# Mutating an antibody Fv against a bacterial DUF433 protein

The starting design is an antibody Fv whose heavy and light chains both sit against a bacterial DUF433 domain-containing protein. All structures and binding effects here are model predictions, and experiments might disagree.

Target: MTSIATVVHSNPDILGGAPVFVGTRVPVRALIDYLGGGQPLSEFLEDFPSVTREQAVAAHEQMISFFNFSAPKPCYTEEPRTTE

Starting Fv: VH: QVQLQQSDAELVKPGASVKISCKASGYTFTSNPMHWVKQKPEQGLEWIGYIYIAALIAKYNEKFKGKATLTADKSSSTAYMQLNSLTSEDSAVYFCKMERLDYWGQGTTLTVSS VL: DIVMTQSQKFMSTSLGNRVSVTCKASQNVNYRLAWFQQKPGQSPKTLIYSATSRASGVPDRFTGSGSGTDFTLTINNVQSEDLAEYFCQQYNSRPYTFGGGTKLEIK

Backbone model:
Amino acid sequence: MTSIATVVHSNPDILGGAPVFVGTRVPVRALIDYLGGGQPLSEFLEDFPSVTREQAVAAHEQMISFFNFSAPKPCYTEEPRTTE
Amino acid sequence: QVQLQQSDAELVKPGASVKISCKASGYTFTSNPMHWVKQKPEQGLEWIGYIYIAALIAKYNEKFKGKATLTADKSSSTAYMQLNSLTSEDSAVYFCKMERLDYWGQGTTLTVSS
Amino acid sequence: DIVMTQSQKFMSTSLGNRVSVTCKASQNVNYRLAWFQQKPGQSPKTLIYSATSRASGVPDRFTGSGSGTDFTLTINNVQSEDLAEYFCQQYNSRPYTFGGGTKLEIK
């Protein structure tokens, strides 16, 4: 897993500068929307196949670490019981 | 508060098409996929599909591919479901629902009379 | 497709009693199981998500339990406003599927 800067970037010519996954036009917001809605990571990856699992995990882990020290880390292969 | 307001009941002839709307008001319209659910009288619920409105990506239950088409208009905060080639089996109440599980539209009754 | 089975279509009870509505999945759905309440002429309302988490505004007398394939919605201290049909839904794998429903009646 790498730093957020190697998996996410902003470019004014892409979606008005919204953060996207490097090498794609997929906004990072889509990952937040899917996981926040209770959908598994696998459905996000199926719907946005240009994003790798490694990119999605790295971006999500960095956002949890950066903005909320107490947020639980999601399970990407088996989902443990969480409060959502 | 978030509200999902669906279009009025429809009475249509077999073979026609109908477009049902679901207008979201409030803060959360773009934050979750919008789901569509079918309920026939005295029967269970069937998941039709969802649309992720921010990216306009729609995914369907295989049973409804070719029957239903999901679209959205971000500027009006409105999702749409078009149903084609209507038969009496399509007579049902149709709900839109936000992925967040807390928000359902009021339902739109479709009657296909022959 | 994952089949969700609610084996009892009707249940009768008295005010103040405890009732349990069951739901069985044909395959493991982990914790991705929701419970809905639907009163006649109304939209479904979410009671439980992630098998055990109450939705906002849902009274504490509604509890969800189970994981994997066997799930239970328990209603403690049944009130008159709890007269409804109850559905489970799995959202672990597309297509998402619902149970056939259980109608709760008061005698």

Binder residues carry H: (heavy) or L: (light), and target residues have no prefix. Numbering is sequential along each chain.

In CDR-H2, H:Y52 lies against A30, D33, Y34 and F48 and hydrogen-bonds to D33, while H:A55 and H:I57 also cover F48. The target's helical acids E43, E46 and D47 are met by H:Y50, H:K59, L:R94 and L:Y96. H:E99 rests on G37, and CDR-L1 reaches P40, E79 and R81.

Each mutant is built on and compared with the incumbent, the best design so far.

## H:Y52→T

The H:Y52→T mutant is predicted to perform worse than the incumbent. The tyrosine spans A30, D33, Y34 and F48, whereas the threonine mutant cannot be placed reliably on the target. Threonine has a hydroxyl, but is probably too short to cover that patch or reach D33.

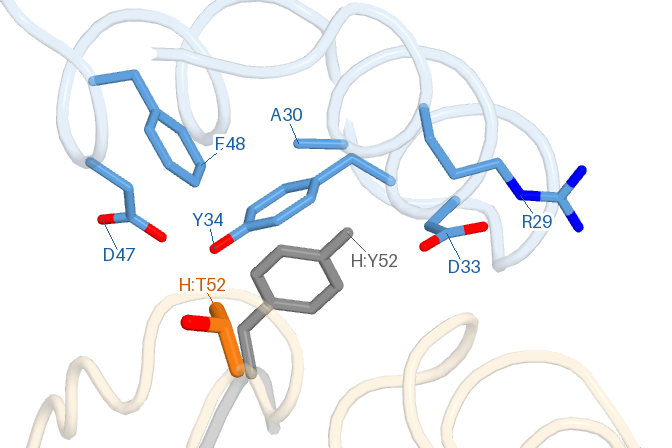
H:Y52→T laid onto the earlier pose near D33, Y34 and F48, with the old side chain gray, the new one orange and target residues blue. Only one of the repeated predictions is pictured each time, with dashes for its possible hydrogen bonds; the text goes by what most predictions agree on, which may be fewer bonds.

## L:Y96→F

The binder bearing L:Y96→F is expected to engage the target less tightly than the incumbent. This CDR-L3 tyrosine leans on E43 and hydrogen-bonds to it, and phenylalanine leaves the binding mode uncertain. Only the hydroxyl is removed, so its bond to the carboxylate likely matters.

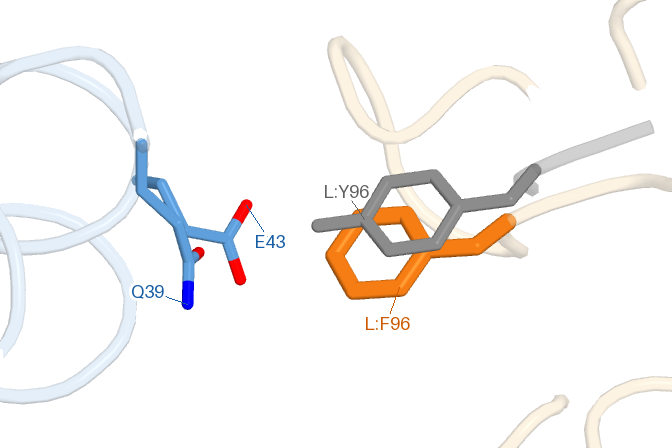
L:Y96→F shown with target Q39 and E43.

## H:S31→R, H:Y50→F, L:Y31→M and L:Y49→E

Modelled in complex, this mutant seems to bind about as well as the incumbent. In CDR-H1, the glancing H:S31 becomes an arginine pressed against the like-charged R29. H:F50 cannot keep the hydrogen bond to D47, L:M31 gives up R81, and framework position L:49 stays out of contact.

The Fv shifts, bringing H:A55 onto P27 while H:E99 leaves G37 and L:R94 loses its salt bridge to E46. Gains may be offsetting losses, and none of these mutations is kept.

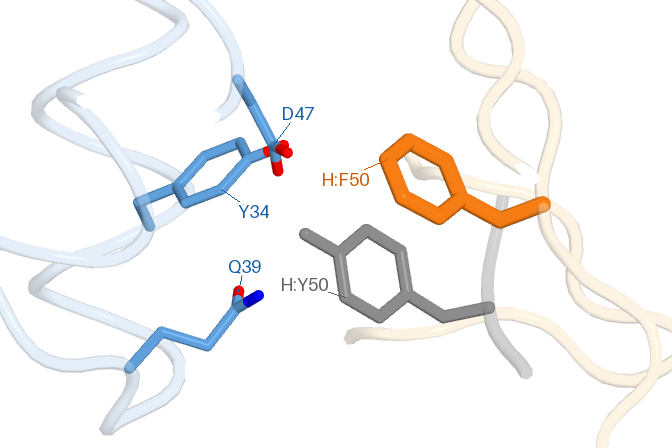
H:Y50→F shown with target Y34, Q39 and D47.

## H:Y52→F

The computed verdict on H:Y52→F is that it destabilizes binding. Phenylalanine keeps the ring but cannot hydrogen-bond to D33, and no dependable pose emerges. Together with the threonine result, this suggests the site wants a hydroxyl held at the end of a ring.

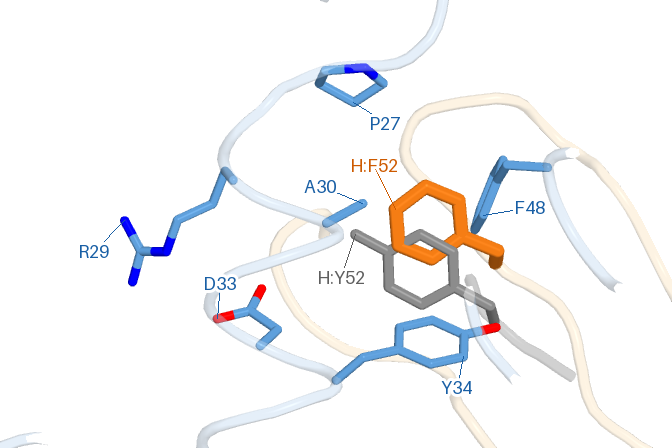
H:Y52→F among target A30, D33, Y34 and F48.

## H:S31→D

Against the incumbent, H:S31→D loses on predicted affinity. Serine only brushes R29 and D33, and the aspartate mutant has no trustworthy pose. An acid here could be attracted by R29 or repelled by D33, so the contacts leave the loss unexplained.

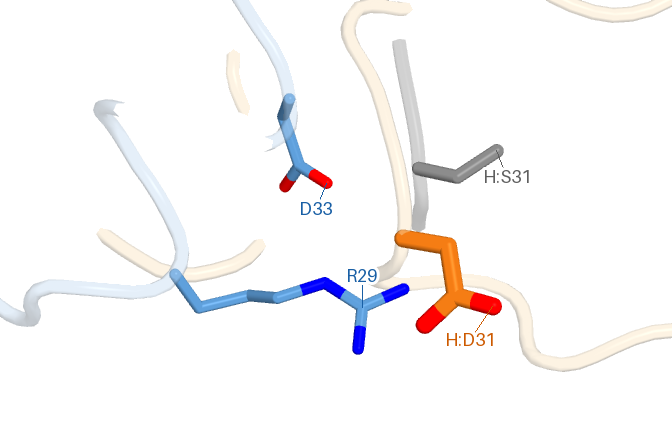
H:S31→D beside target R29 and D33.

## H:P33→H

H:P33→H is predicted to perform better than the incumbent. The CDR-H1 proline hardly reaches Q39, while histidine settles against both Y34 and Q39, plausibly filling unused space. The pose adjusts, adding a hydrogen bond from H:Y50 to E43 and bringing H:R100 against G36. This mutant becomes the incumbent.

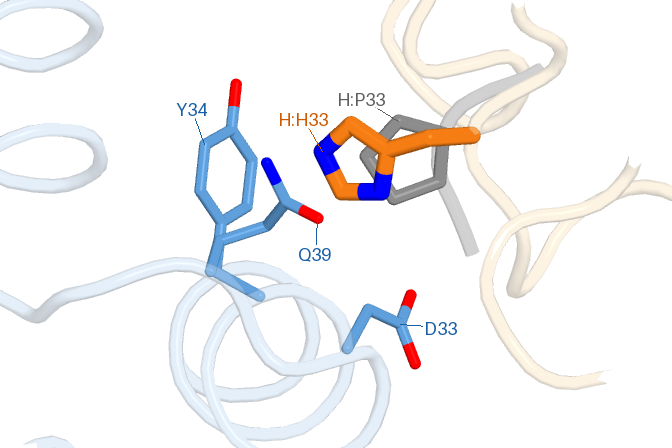
H:P33→H with target D33, Y34 and Q39.

## H:Y52→V, H:R100→H, L:R32→Q and L:Y91→P

With these mutations, the binder is expected to engage the target far less tightly than the incumbent. They replace the tyrosine bonded to D33, the arginines on G36 and P40, and a CDR-L3 tyrosine that skims G38, P40 and E43. No convincing complex results. Losing H:Y52 is a likely contributor given the earlier mutants, but the blame cannot be divided.

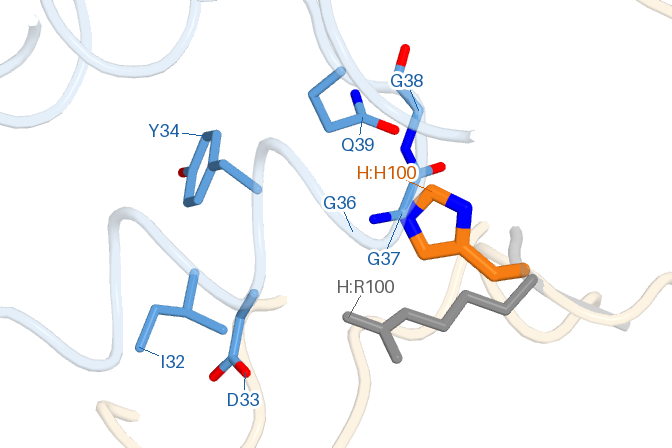
H:R100→H laid onto the earlier pose near target D33, G36 and G37.

## H:E99→Q

In the modelled complex, H:E99→Q looks like a stronger binder than the incumbent. The CDR-H3 glutamate merely rests on G37. Glutamine hydrogen-bonds to the G37 backbone and to Q39, against which it also packs, and H:H33 and H:Y50 gain their own bonds to Q39.

The amide can donate hydrogen bonds where a carboxylate cannot, and shedding negative charge may also help on this acidic surface. H:Q99 is carried forward.

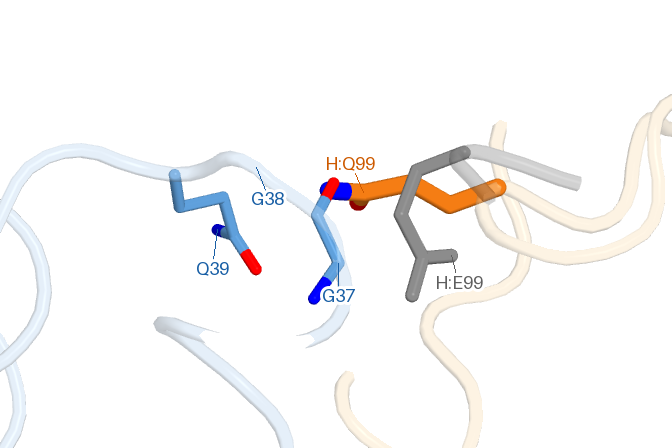
H:E99→Q beside target G37, G38 and Q39.

## H:T30→D, L:R32→N, L:Y91→W and L:Y96→S

This combination is computed to destabilize binding. L:N32 loses the arginine's hydrogen bond to the G38 backbone and only grazes P40 and C75, while L:S96 no longer holds E43. H:D30 and L:W91 remain as marginal as the residues they replace.

The pose moves too, costing H:Y50 its bond to Q39, H:Q99 its packing there and H:R100 a salt bridge to D33. The result fits a need for L:Y96, without isolating it.

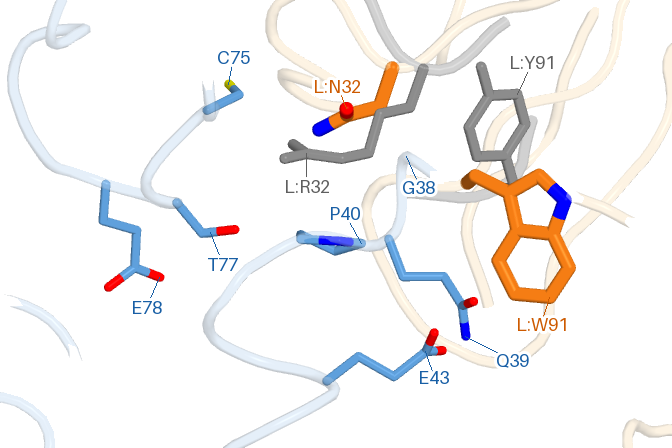
L:R32→N and L:Y91→W near target G38, P40, E43 and C75.

## H:A54→F

H:A54→F roughly ties the incumbent on predicted affinity. Alanine makes no lasting contact, whereas the new CDR-H2 ring lies on P27 and R29, and H:S31 gains a hydrogen bond to R29. The added contacts bring no clear benefit, so the incumbent stands.

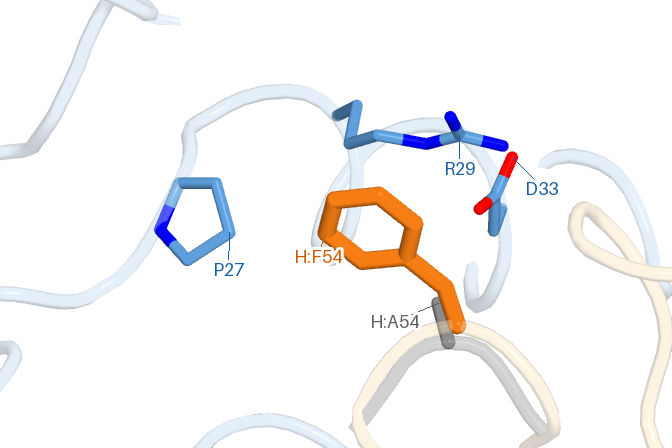
H:A54→F with target P27, R29 and D33.

## H:R100→K

H:R100→K is predicted to perform on par with the incumbent. Lysine preserves the salt bridge to D33 and lies against G37 instead of G36. Either long, positive side chain apparently serves here, and arginine stays.

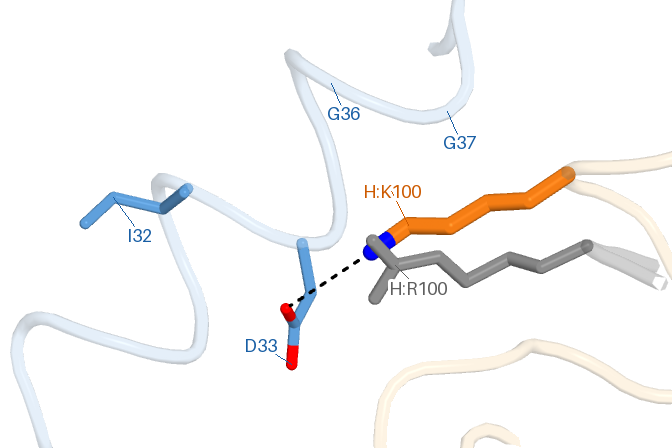
H:R100→K near target D33, G36 and G37.

## H:S31→D, H:H33→F, H:A55→D and H:Q99→G

The binder bearing this set is expected to hold the target about as tightly as the incumbent. In a shifted pose, H:D31 forms a salt bridge with R29, and H:F33 covers D33, Y34 and Q39 without histidine's hydrogen bond. H:G99 loses the glutamine's contacts. H:D55 largely leaves F48, H:Y52 and H:I57 stop packing on it, and H:Y50 loses its bond to D47.

The new contacts may compensate for these losses. H:S31→D was unfavorable alone on the starting design, so its effect seems to depend on context. The set is dropped.

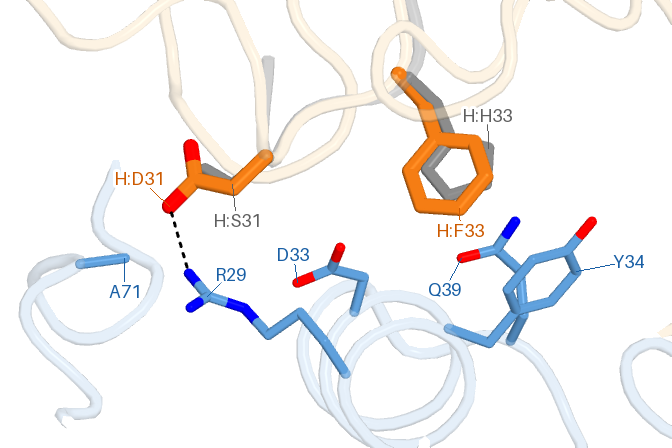
H:H33→F and H:S31→D near target R29, D33, Y34 and Q39, with the old binder laid onto the new pose.

## H:H33→M

As modelled, H:H33→M seems no different from the incumbent as a binder. Methionine still fits against Y34 and Q39 but lacks the hydrogen bond to Q39. Filling this space therefore appears more important than that bond. Histidine is retained.

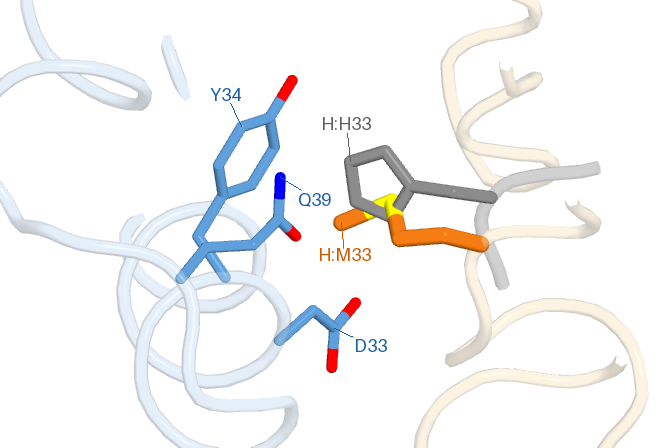
H:H33→M with target D33, Y34 and Q39.

## H:Y50→L, H:R100→L, L:R32→K and L:Y96→Q

The computed verdict on this group is that it strongly destabilizes binding, and no reliable pose is found. The leucines can replace neither H:Y50's hydrogen bonds to Q39, E43 and D47 nor H:R100's salt bridge to D33. The light-chain mutations alter the side chains holding G38, P40 and E43. Disturbing so many polar contacts together probably explains the drop.

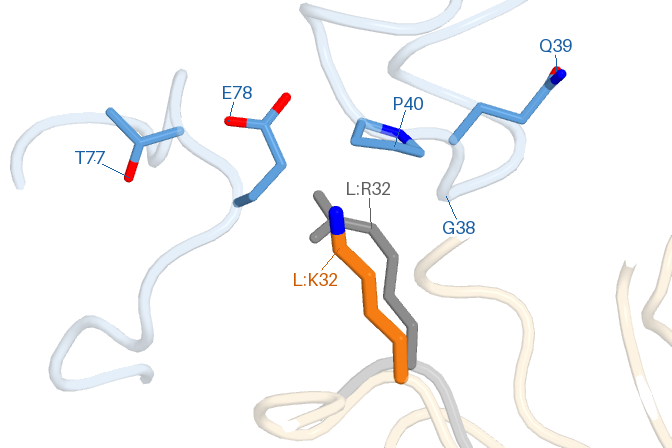
L:R32→K laid onto the earlier pose near target G38, Q39 and P40.

## L:N30→E

L:N30→E is about level with the incumbent on predicted affinity. Neither side chain at this CDR-L1 position makes steady contact with the target, which likely explains why the added charge matters little. The mutation is not kept.

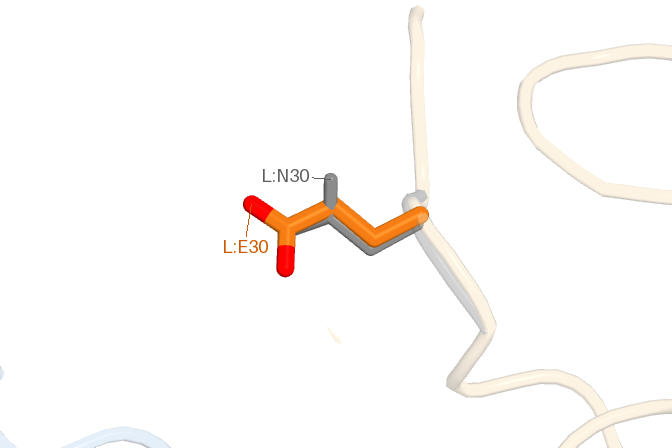
L:N30→E with the old binder laid onto the new pose and no target residue close enough to draw.

## H:A54→F, H:A55→L, H:R100→K and L:R32→Y

This mutant is predicted to outperform the incumbent. H:F54 lies on P27 and R29, and H:L55 extends alanine's contact with F48 to P27. L:Y32 trades the G38 backbone bond for packing on C75 as well as P40, while H:K100 only skims G36 and G37, without the D33 salt bridge. H:T30 and H:S31 gain hydrogen bonds to R29, and H:Q99 settles onto G37.

Broader nonpolar coverage is a plausible cause. Since H:A54→F and H:R100→K were each neutral alone, the gain may come from the other mutations or from the combination. The whole set enters the incumbent.

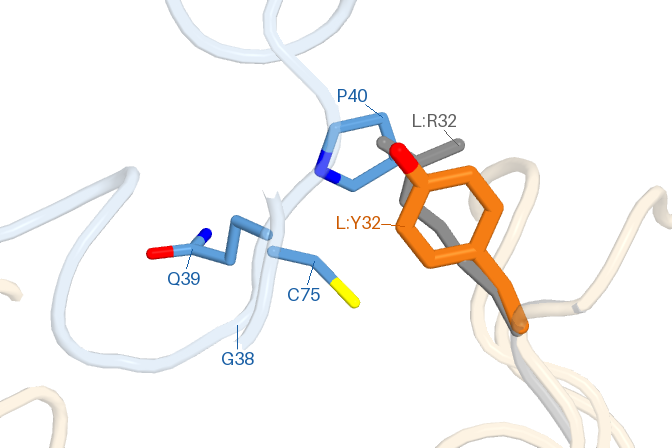
L:R32→Y near target G38, P40 and C75, with the old binder laid onto the new pose.

## H:L55→H

The binder bearing H:L55→H is expected to engage the target less tightly than the incumbent. Histidine still touches P27 and F48, but its polar ring may suit that greasy patch less well than leucine. Elsewhere, H:S31 loses its bond to R29 and L:Y31 comes off C75, although H:K100 gains a salt bridge to D33. Leucine stays.

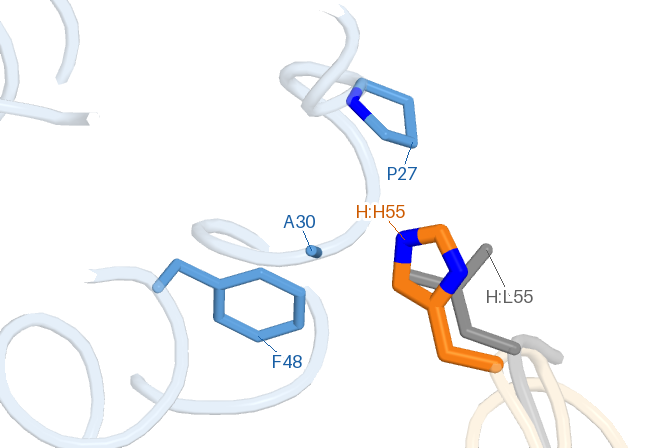
H:L55→H with target P27, A30 and F48.

## L:Y49→F

In the model, L:Y49→F seems to bind much like the incumbent. Neither ring at this framework position has lasting contact with the target, so the hydroxyl appears dispensable. H:K100 picks up the D33 salt bridge without clear benefit, and the incumbent is unchanged.

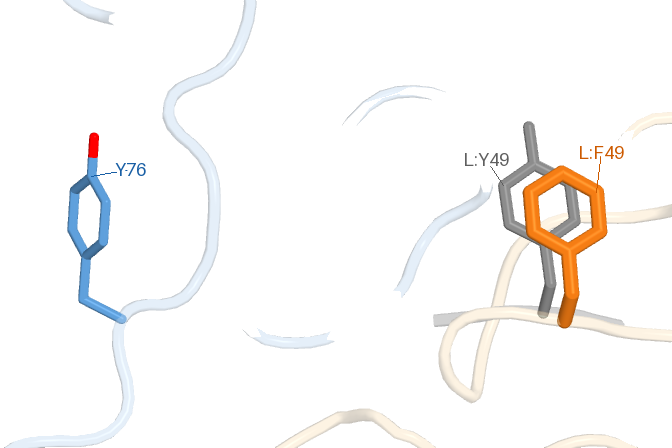
L:Y49→F shown with target Y76.

## The final design and what the target wants

The best design carries H:P33→H, H:A54→F, H:A55→L, H:E99→Q, H:R100→K and L:R32→Y. It is predicted to bind far better than the start, with moderate confidence in the modelled interface.

Final Fv: VH: QVQLQQSDAELVKPGASVKISCKASGYTFTSNHMHWVKQKPEQGLEWIGYIYIFLLIAKYNEKFKGKATLTADKSSSTAYMQLNSLTSEDSAVYFCKMQKLDYWGQGTTLTVSS VL: DIVMTQSQKFMSTSLGNRVSVTCKASQNVNYYLAWFQQKPGQSPKTLIYSATSRASGVPDRFTGSGSGTDFTLTINNVQSEDLAEYFCQQYNSRPYTFGGGTKLEIK

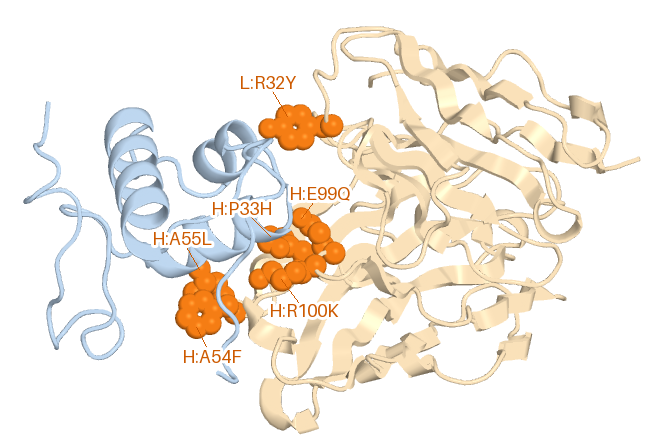
The whole final complex, with the target pale blue, the binder pale orange and side chains that differ from the start as orange spheres.

The predictions favor tyrosine at H:52 and L:96, with hydroxyls reaching D33 and E43. Even phenylalanine is best avoided at either position. H:Y50, H:K59 and L:R94 complete the polar hold on E43, E46 and D47, though none was tested alone.

Around G37, Y34 and Q39, the models prefer a neutral amide to an acid at H:99, and a space-filling residue such as histidine or methionine to proline at H:33. Arginine and lysine both serve at H:100.

The P27 and F48 patch favors leucine over histidine at H:55, with H:I57 alongside. H:F54 on P27 and R29 and L:Y32 on P40 and C75 fit well, but their benefit appears only as part of a group. Aspartate at H:31 is risky on its own, and the mutations tried at the noncontacting L:30 and L:49 offer no predicted gain.